The target is phage tail assembly chaperone G from Weissella ceti, or possibly one domain of it. The site combines a helical face bearing hydrophobic and charged side chains, a proline-rich acidic loop, and the start of the next helix.

Target sequence: MLEIKIRNLETGKDELVTKDFISLREVIKWLEYEEKLASIFAQQAEWELYVKRANDGDNMDDVPVPEVPDIPSSTEIFKERLRMIADLFNDKRVTVDALLEGANAMDKIIPYVQTYVMDQYSKNDKREVPGKD

Starting antibody Fv: VH: DVQLQESGPSLVKPSQTLSLTCSVTGDLISLVMNSWIRKFPGNRLEYMGYVLSEGYTYYNPSLKSRISITRDTSKNQYYLDLNSVTTEDTATYYCANNNLKYWGQGTLVTVSA VL: DIVLTQSPATLSVTPGNSVSLSCRASQSVSTYLHWYQQKSHESPRLLIKAASKLQSGIPSRFSGSGSGTDFTLSINSVETEDFGMYFCQQSNKASLTFGGGTKLEIK

Backbone model:
């Protein structure tokens, strides 16, 4: 069962919100975002490698210049992951603002939810996981 | 949102080292390219150099004997050191982040005896 | 290094009219040419990335075109807040360079 604790700033009390099932539609939405990020950072790595080779004196005449990607900031990535959490819970108490103000940073809710989503998907697959302990 | 702020002296004497700090909030400097640019009197911009996300540095050849760009990822800050300055180094210095997507407000540095 | 030559150096315009600013590269930069605006007492602001990609928050009266060596920034119906300096910058080589700028001023 997925659980997050959000402090209500008006009352000062912690509220526990739960989710007991995550559909494959929600898993795919999460995967699509993470794959998009991976693609953006792979483009940055290509551009950085191009720069290093050019500066090292390599012949770059036949090397295509990689596109310089539009990289979202770490704050934008953080907020988008909070939005995906809020959408996943589908509960009026769980909004991006509620999480920003009332979720304890020490609870590490983003990696917690991300792992839980991916674990739910893995458990729904057939159990052919090499090297699983 | 992303904010950059330059800090350091506004007046430096010739032959000294100009040292500036760029403090970044809203983005991690370890994930993106971070740059130093300066604007001379007369509105000419010069790309001074940059540090890539992995830490590789590139310096403008006209400055390479005098410039150093370093960073401290734990403080989310990166730095400019420009050695042996002359009055021709008088300019407004900008830090910029994420392939020049975000810019600091700029700091005027005057090199004068 | 790739030299970027901007013309004209100064462009005087009455608000409401349209203008075009030129940037010419000393060698091909493909589409890796970017445009910045700098108003008085402000930092440069990215307007156009990769020759023609209008950035978020930039008014649609701005547009960019070109590839190779010849690039144009167009402003339809110039507004009073558009006056200031405009710079092109190339990223086709590790040695990143700026153009000399065009000053857009009220006629």

Any effect on binding described here is a computer's prediction, as is every structure, and none has been measured. The prefixes H: and L: mark the antibody's heavy and light chains, each numbered sequentially, and unprefixed residues belong to the target. Each variant is built on the current lead, initially the starting Fv, and its changes carry forward only if it takes the lead.

## Variant 1: H:Leu52

The change is H:leucine 52 to phenylalanine in CDR-H2, where the leucine rests against Glu48. Predicted binding stays about the same. The ring also reaches Val51, but the H:Ser53 backbone loses its hydrogen bond to Glu48, so the effects may cancel.

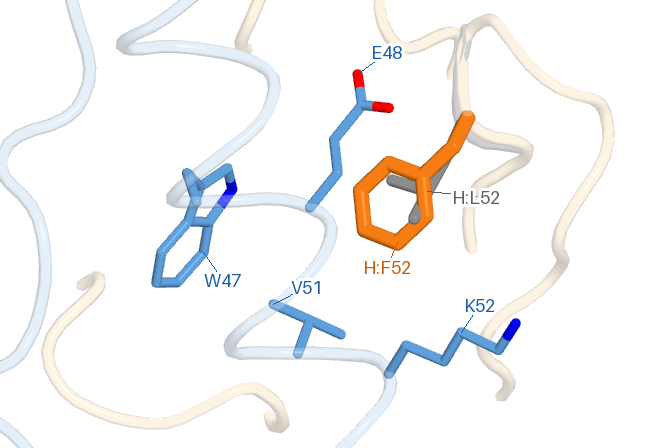
H:leucine 52 to phenylalanine beside Trp47, Glu48, Val51 and Lys52, with the old side chain gray, the new one orange and target residues blue. Each close-up shows one of several predicted models, with close polar atoms joined by dashes; the description keeps to bonds found in a majority of the models.

## Variant 2: H:Leu52

At the same contact with Glu48, the change is now H:leucine 52 to serine. This is predicted to diminish binding. Serine still touches Glu48, while H:Tyr56 loses its hydrogen bond to Asn55. A small polar side chain probably covers this part of the helix less well.

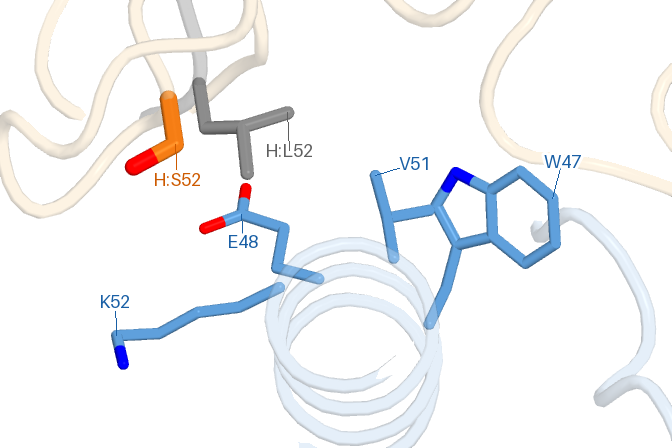
H:leucine 52 to serine beside Trp47, Glu48, Val51 and Lys52.

## Variant 3: CDR-H1 and the light framework

This variant combines H:leucine 28 to aspartate, H:leucine 31 to isoleucine and L:lysine 49 to glutamate. The leucines touch Ser74 and Phe41 respectively, and the lysine hydrogen-bonds to the backbone of Val68 and Pro69.

The result is a predicted loss. H:Asp28 bonds to Ser74 through its backbone and H:Ile31 keeps Phe41, but L:Glu49 hardly reaches the loop. Glutamate cannot donate hydrogen bonds to backbone carbonyls and brings negative charge to an acidic region, making it a plausible but unisolated cause.

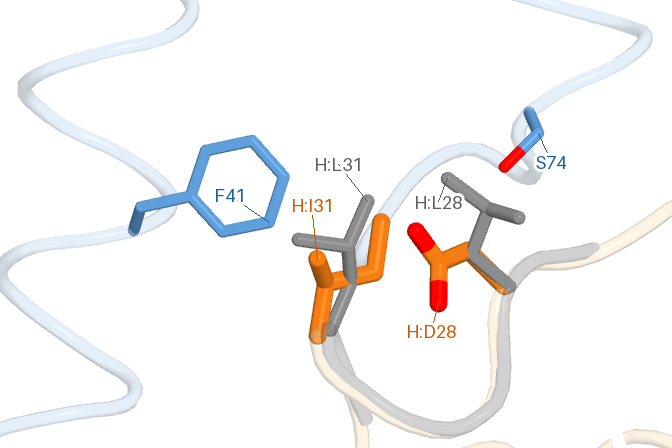
H:leucine 31 to isoleucine and H:leucine 28 to aspartate, with Phe41 and Ser74.

## Variant 4: L:Asn92

In CDR-L3, L:asparagine 92 to serine replaces a residue that only grazes Tyr50 and Val65. The prediction is essentially unchanged. Serine is just as peripheral, which suggests neither side chain contributes much.

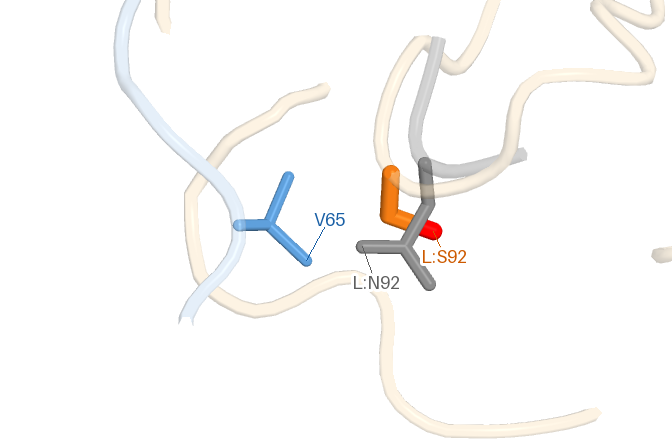
L:asparagine 92 to serine near Val65.

## Variant 5: H:Tyr56

The change is H:tyrosine 56 to arginine in CDR-H2. The tyrosine lies against Lys52 and Asn55 and hydrogen-bonds to the latter. Predicted binding holds level. Arginine gives up Asn55 and puts a like charge beside Lys52, but a new bond from the H:Thr57 backbone to Asn55 may compensate.

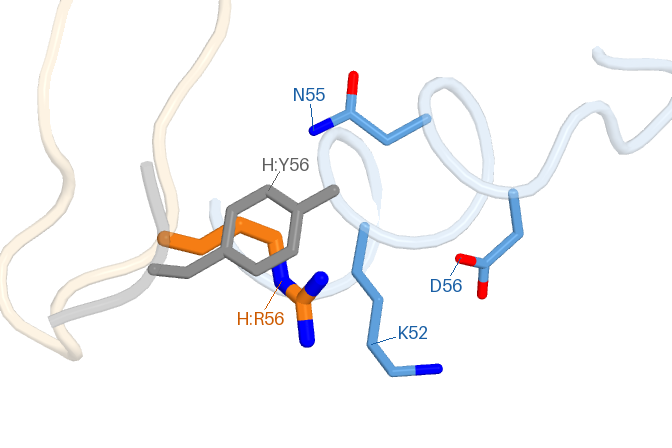
H:tyrosine 56 to arginine, with Lys52, Asn55 and Asp56.

## Variant 6: CDR-H2

Here H:glutamate 54 to arginine joins H:tyrosine 56 to arginine and H:tyrosine 58 to lysine. The glutamate forms a salt bridge with Lys52 while sitting near Glu48, and both tyrosines touch Asn55.

Together they are predicted to diminish binding. The antibody docks differently, with H:Arg54 pairing with Asp56, H:Lys58 with Asp61, and H:Arg56 bonding to the backbone of Ala54, Gly57 and Asp58. The added positive charge may draw CDR-H2 toward this acidic stretch at the expense of its original fit.

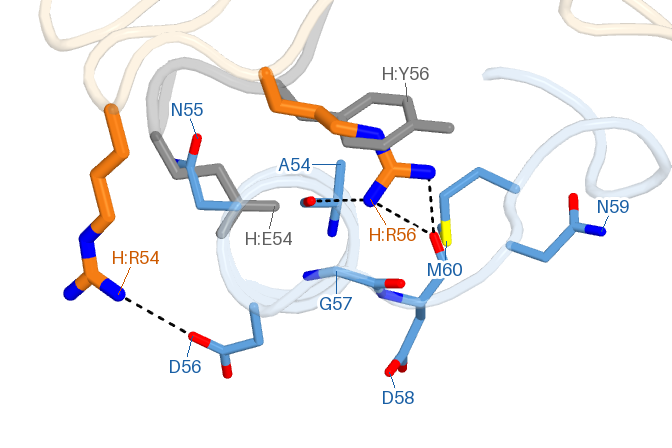
H:tyrosine 56 to arginine and H:glutamate 54 to arginine beside Ala54 through Met60, with the old binder laid onto the new pose.

## Variant 7: CDR-H2

The changes are H:leucine 52 to methionine, H:glutamate 54 to serine and H:tyrosine 56 to asparagine. In the current lead, the leucine touches Glu48, the glutamate pairs with Lys52 close to Glu48, and the tyrosine contacts Lys52 and Asn55.

This set is predicted to boost binding and becomes the current lead. H:Met52 spans Glu48 and Val51, and H:Ser54 hydrogen-bonds to Glu48. H:Asn56 scarcely meets Lys52, while the H:Thr57 backbone picks up Asn55. Replacing repulsion at Glu48 with hydrogen bonding probably helps, as may covering Val51, but no single change can take the credit.

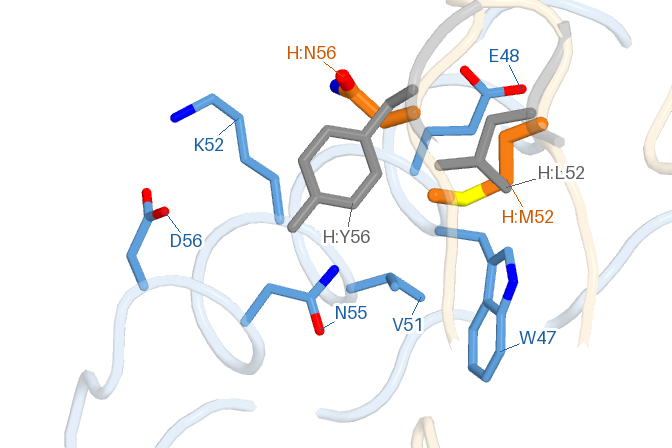
H:leucine 52 to methionine and H:tyrosine 56 to asparagine, with Glu48, Val51, Lys52 and Asn55.

## Variant 8: CDR-H2, CDR-L1 and CDR-L3

This variant carries H:methionine 52 to phenylalanine, L:tyrosine 32 to asparagine and L:alanine 94 to glycine. The methionine covers Glu48 and Val51, the tyrosine lies along Val65 to Glu67 and bonds to their backbone, and the alanine touches Val51.

A predicted loss follows. H:Phe52 adds Trp47, but both smaller light-chain residues nearly lose touch with the target. Since phenylalanine was tolerated earlier, those lost contacts seem the likelier cause.

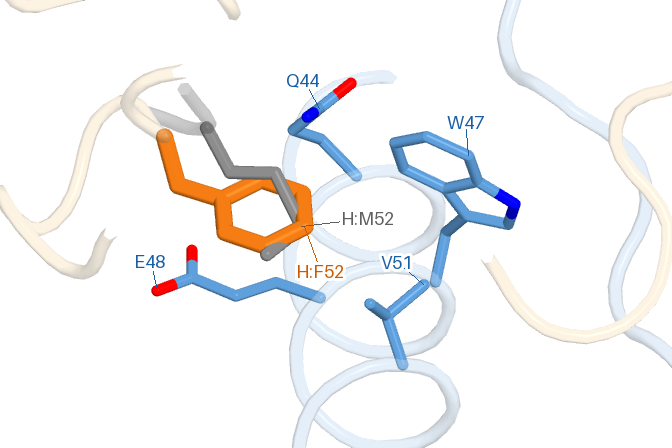
H:methionine 52 to phenylalanine, with Gln44, Trp47, Glu48 and Val51.

## Variant 9: L:Ala94

Changing L:alanine 94 to leucine enlarges a CDR-L3 residue that touches Val51. The predicted loss is large. Leucine still meets Val51, but L:Leu96 leaves Trp47 and L:Tyr32 loses its bond to the Glu67 backbone. The extra bulk may push these neighbors out of position.

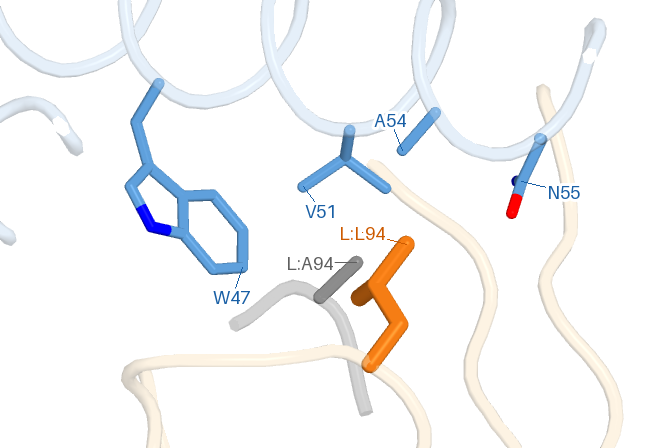
L:alanine 94 to leucine, with Trp47, Val51, Ala54 and Asn55.

## Variant 10: CDR-H1 and CDR-H2

The changes are H:leucine 28 to tyrosine, H:tyrosine 50 to phenylalanine and H:asparagine 56 to arginine. The leucine's backbone bonds to Ser74, the tyrosine rests on Val51, and the asparagine only brushes Lys52.

The combination is predicted to diminish binding sharply. No reliable placement of the antibody emerges, so contacts cannot explain the result.

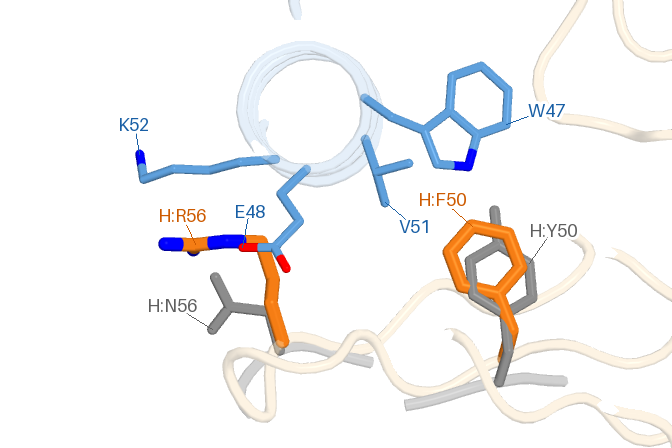
H:tyrosine 50 to phenylalanine and H:asparagine 56 to arginine, with Trp47, Glu48, Val51 and Lys52.

## Variant 11: L:Leu96

In CDR-L3, L:leucine 96 to phenylalanine replaces a side chain that sits against Trp47. This brings a large predicted loss. The ring contacts Val51 instead, and the salt bridge from L:Lys53 to Glu67 disappears. Both side chains are hydrophobic, so shape probably makes the difference.

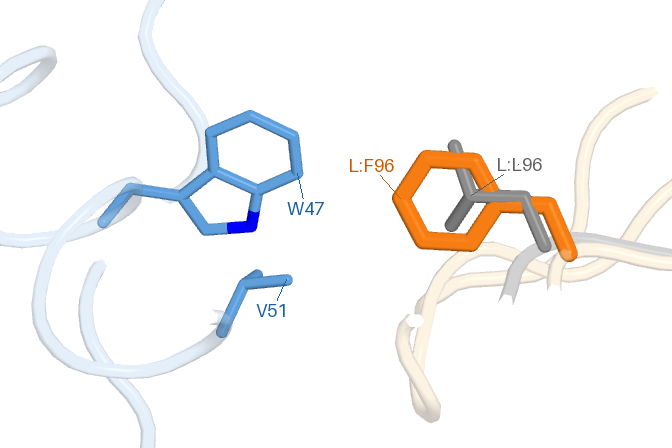
L:leucine 96 to phenylalanine near Trp47 and Val51, with the old binder laid onto the new pose.

## Variant 12: CDR-H2, CDR-L1 and CDR-L3

Here H:tyrosine 58 to asparagine comes with L:tyrosine 32 to arginine and L:serine 91 to threonine. H:Tyr58 touches Val51, L:Tyr32 lines Val65 to Glu67, and the serine skims Trp47, Val65 and Val68.

Neither a clear gain nor a loss is predicted. H:Asn58 keeps Val51 and bonds to Asn55, and L:Thr91 reaches Val68. L:Arg32 holds Val65 and pairs with Glu67 as L:Lys53 lets go, so its salt bridge may be merely an exchange.

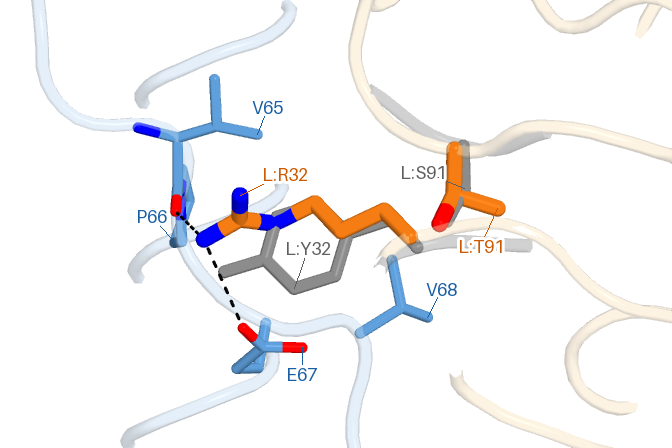
L:tyrosine 32 to arginine and L:serine 91 to threonine along Val65, Pro66, Glu67 and Val68.

## Variant 13: H:Asn98

The change is H:asparagine 98 to phenylalanine in CDR-H3, where the asparagine touches Ile71 and bonds to its backbone. It yields a predicted gain and becomes the current lead. The ring settles against Trp47 and Val68, and H:Met33 now contacts Gln44, Trp47 and Glu48. Burying hydrophobic surface on both helix and loop apparently outweighs the lost contacts with Ile71.

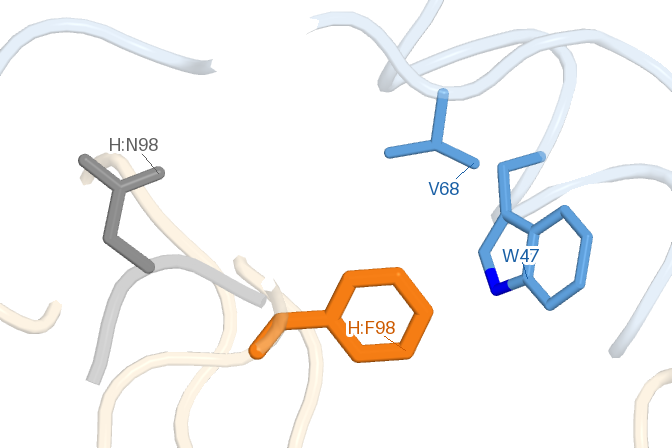
H:asparagine 98 to phenylalanine near Trp47 and Val68, with the old binder laid onto the new pose.

## Variant 14: H:Gly26

In CDR-H1, H:glycine 26 to methionine alters a residue that bonds backbone to backbone with Thr75. It is predicted to diminish binding greatly. The modelled complex is too uncertain to read contacts from, but this spot may need glycine's small size or unusual backbone angles.

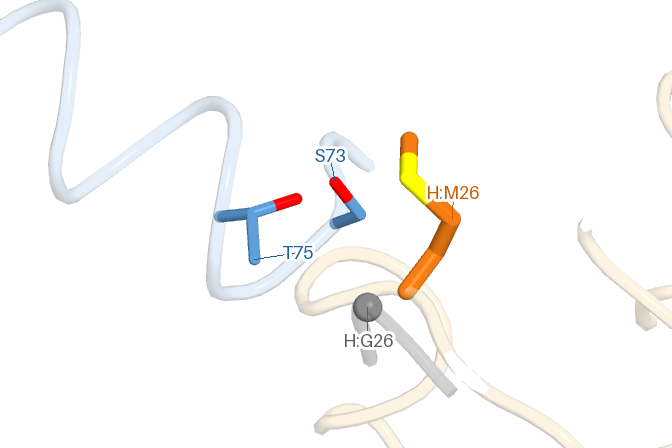
H:glycine 26 to methionine near Ser73 and Thr75, with the variant laid onto the earlier design's pose.

## Variant 15: CDR-H1, CDR-H3 and CDR-L3

This variant combines H:glycine 26 to glutamine, H:asparagine 99 to tyrosine and L:serine 91 to valine. The glycine bonds to Thr75 and the asparagine to the Pro69 backbone, while the serine grazes Trp47 and Val65.

The outcome is a large predicted loss. H:Tyr99 keeps Pro69 and adds Val68 and Ile71, and L:Val91 meets Trp47. However, H:Phe98 loses Val68, H:Asp1 loses its salt bridge to Lys79, and H:Gln26, though still bonded to Thr75, lacks the backbone-to-backbone link. The larger residues may be displacing more useful contacts.

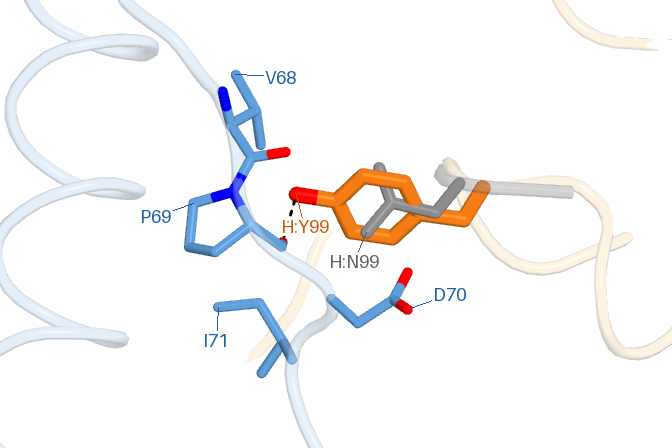
H:asparagine 99 to tyrosine along Val68, Pro69, Asp70 and Ile71.

## Variant 16: H:Tyr58

The change is H:tyrosine 58 to arginine, at a CDR-H2 contact with Val51. Predicted binding hardly moves. Arginine retains Val51 and adds a hydrogen bond to Asn55, which may be worth little in competition with water.

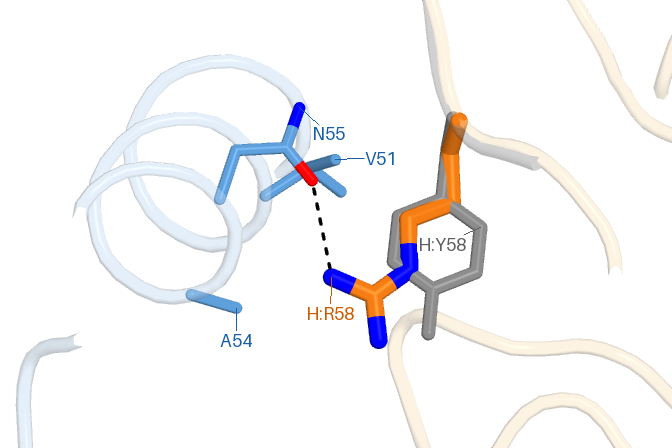
H:tyrosine 58 to arginine, with Val51, Ala54 and Asn55.

## Variant 17: CDR-H1 and CDR-L3

The changes are H:glycine 26 to phenylalanine, H:leucine 31 to valine and L:leucine 96 to histidine. The backbones of H:Gly26 and H:Leu31 bond to Thr75 and Gln44 respectively, and L:Leu96 leans on Trp47.

The set is predicted to diminish binding severely. H:Phe26 loses Thr75, H:Val31 touches Phe41 instead of Gln44, and L:His96 stays on Trp47. H:Asp1 again parts from Lys79. Removing the glycine is a likely contributor, though the other changes may share the blame.

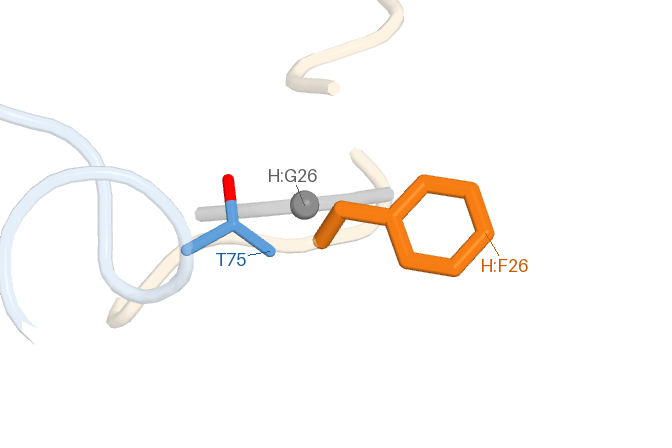
H:glycine 26 to phenylalanine near Thr75.

## The resulting design

Variant 13 has the best predicted binding, improving on the start with a confidently modelled interface. It carries H:leucine 52 to methionine, H:glutamate 54 to serine, H:tyrosine 56 to asparagine and H:asparagine 98 to phenylalanine.

Final sequence: VH: DVQLQESGPSLVKPSQTLSLTCSVTGDLISLVMNSWIRKFPGNRLEYMGYVMSSGNTYYNPSLKSRISITRDTSKNQYYLDLNSVTTEDTATYYCANFNLKYWGQGTLVTVSA VL: DIVLTQSPATLSVTPGNSVSLSCRASQSVSTYLHWYQQKSHESPRLLIKAASKLQSGIPSRFSGSGSGTDFTLSINSVETEDFGMYFCQQSNKASLTFGGGTKLEIK

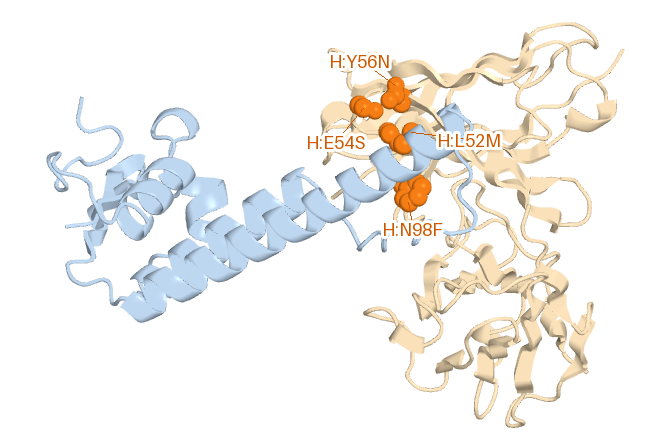
The final complex, with the target pale blue, the binder pale orange and side chains that differ from the start as orange spheres.

## What this target wants from a binder

The predictions favor well-fitted hydrophobic cover for Trp47, Val51 and Val68. That means an aromatic ring at H:98, the only change with an isolated gain, a sizeable nonpolar residue at H:52, leucine at L:96 and a small alanine at L:94. Around this core they favor neutral hydrogen-bond partners for Glu48, such as H:Ser53 and H:Ser54, glycine at H:26 against Thr75, and a side chain at L:32 long enough to reach the Val65 backbone.

Positions H:56, H:58 and L:92 tolerate the single changes tried, and extra polar contacts do not reliably help. The predictions argue against replacing H:Gly26, enlarging L:Ala94 or L:Leu96, and putting serine at H:52. More tentatively, they disfavor an acid at L:49 and a cluster of positive charges in CDR-H2.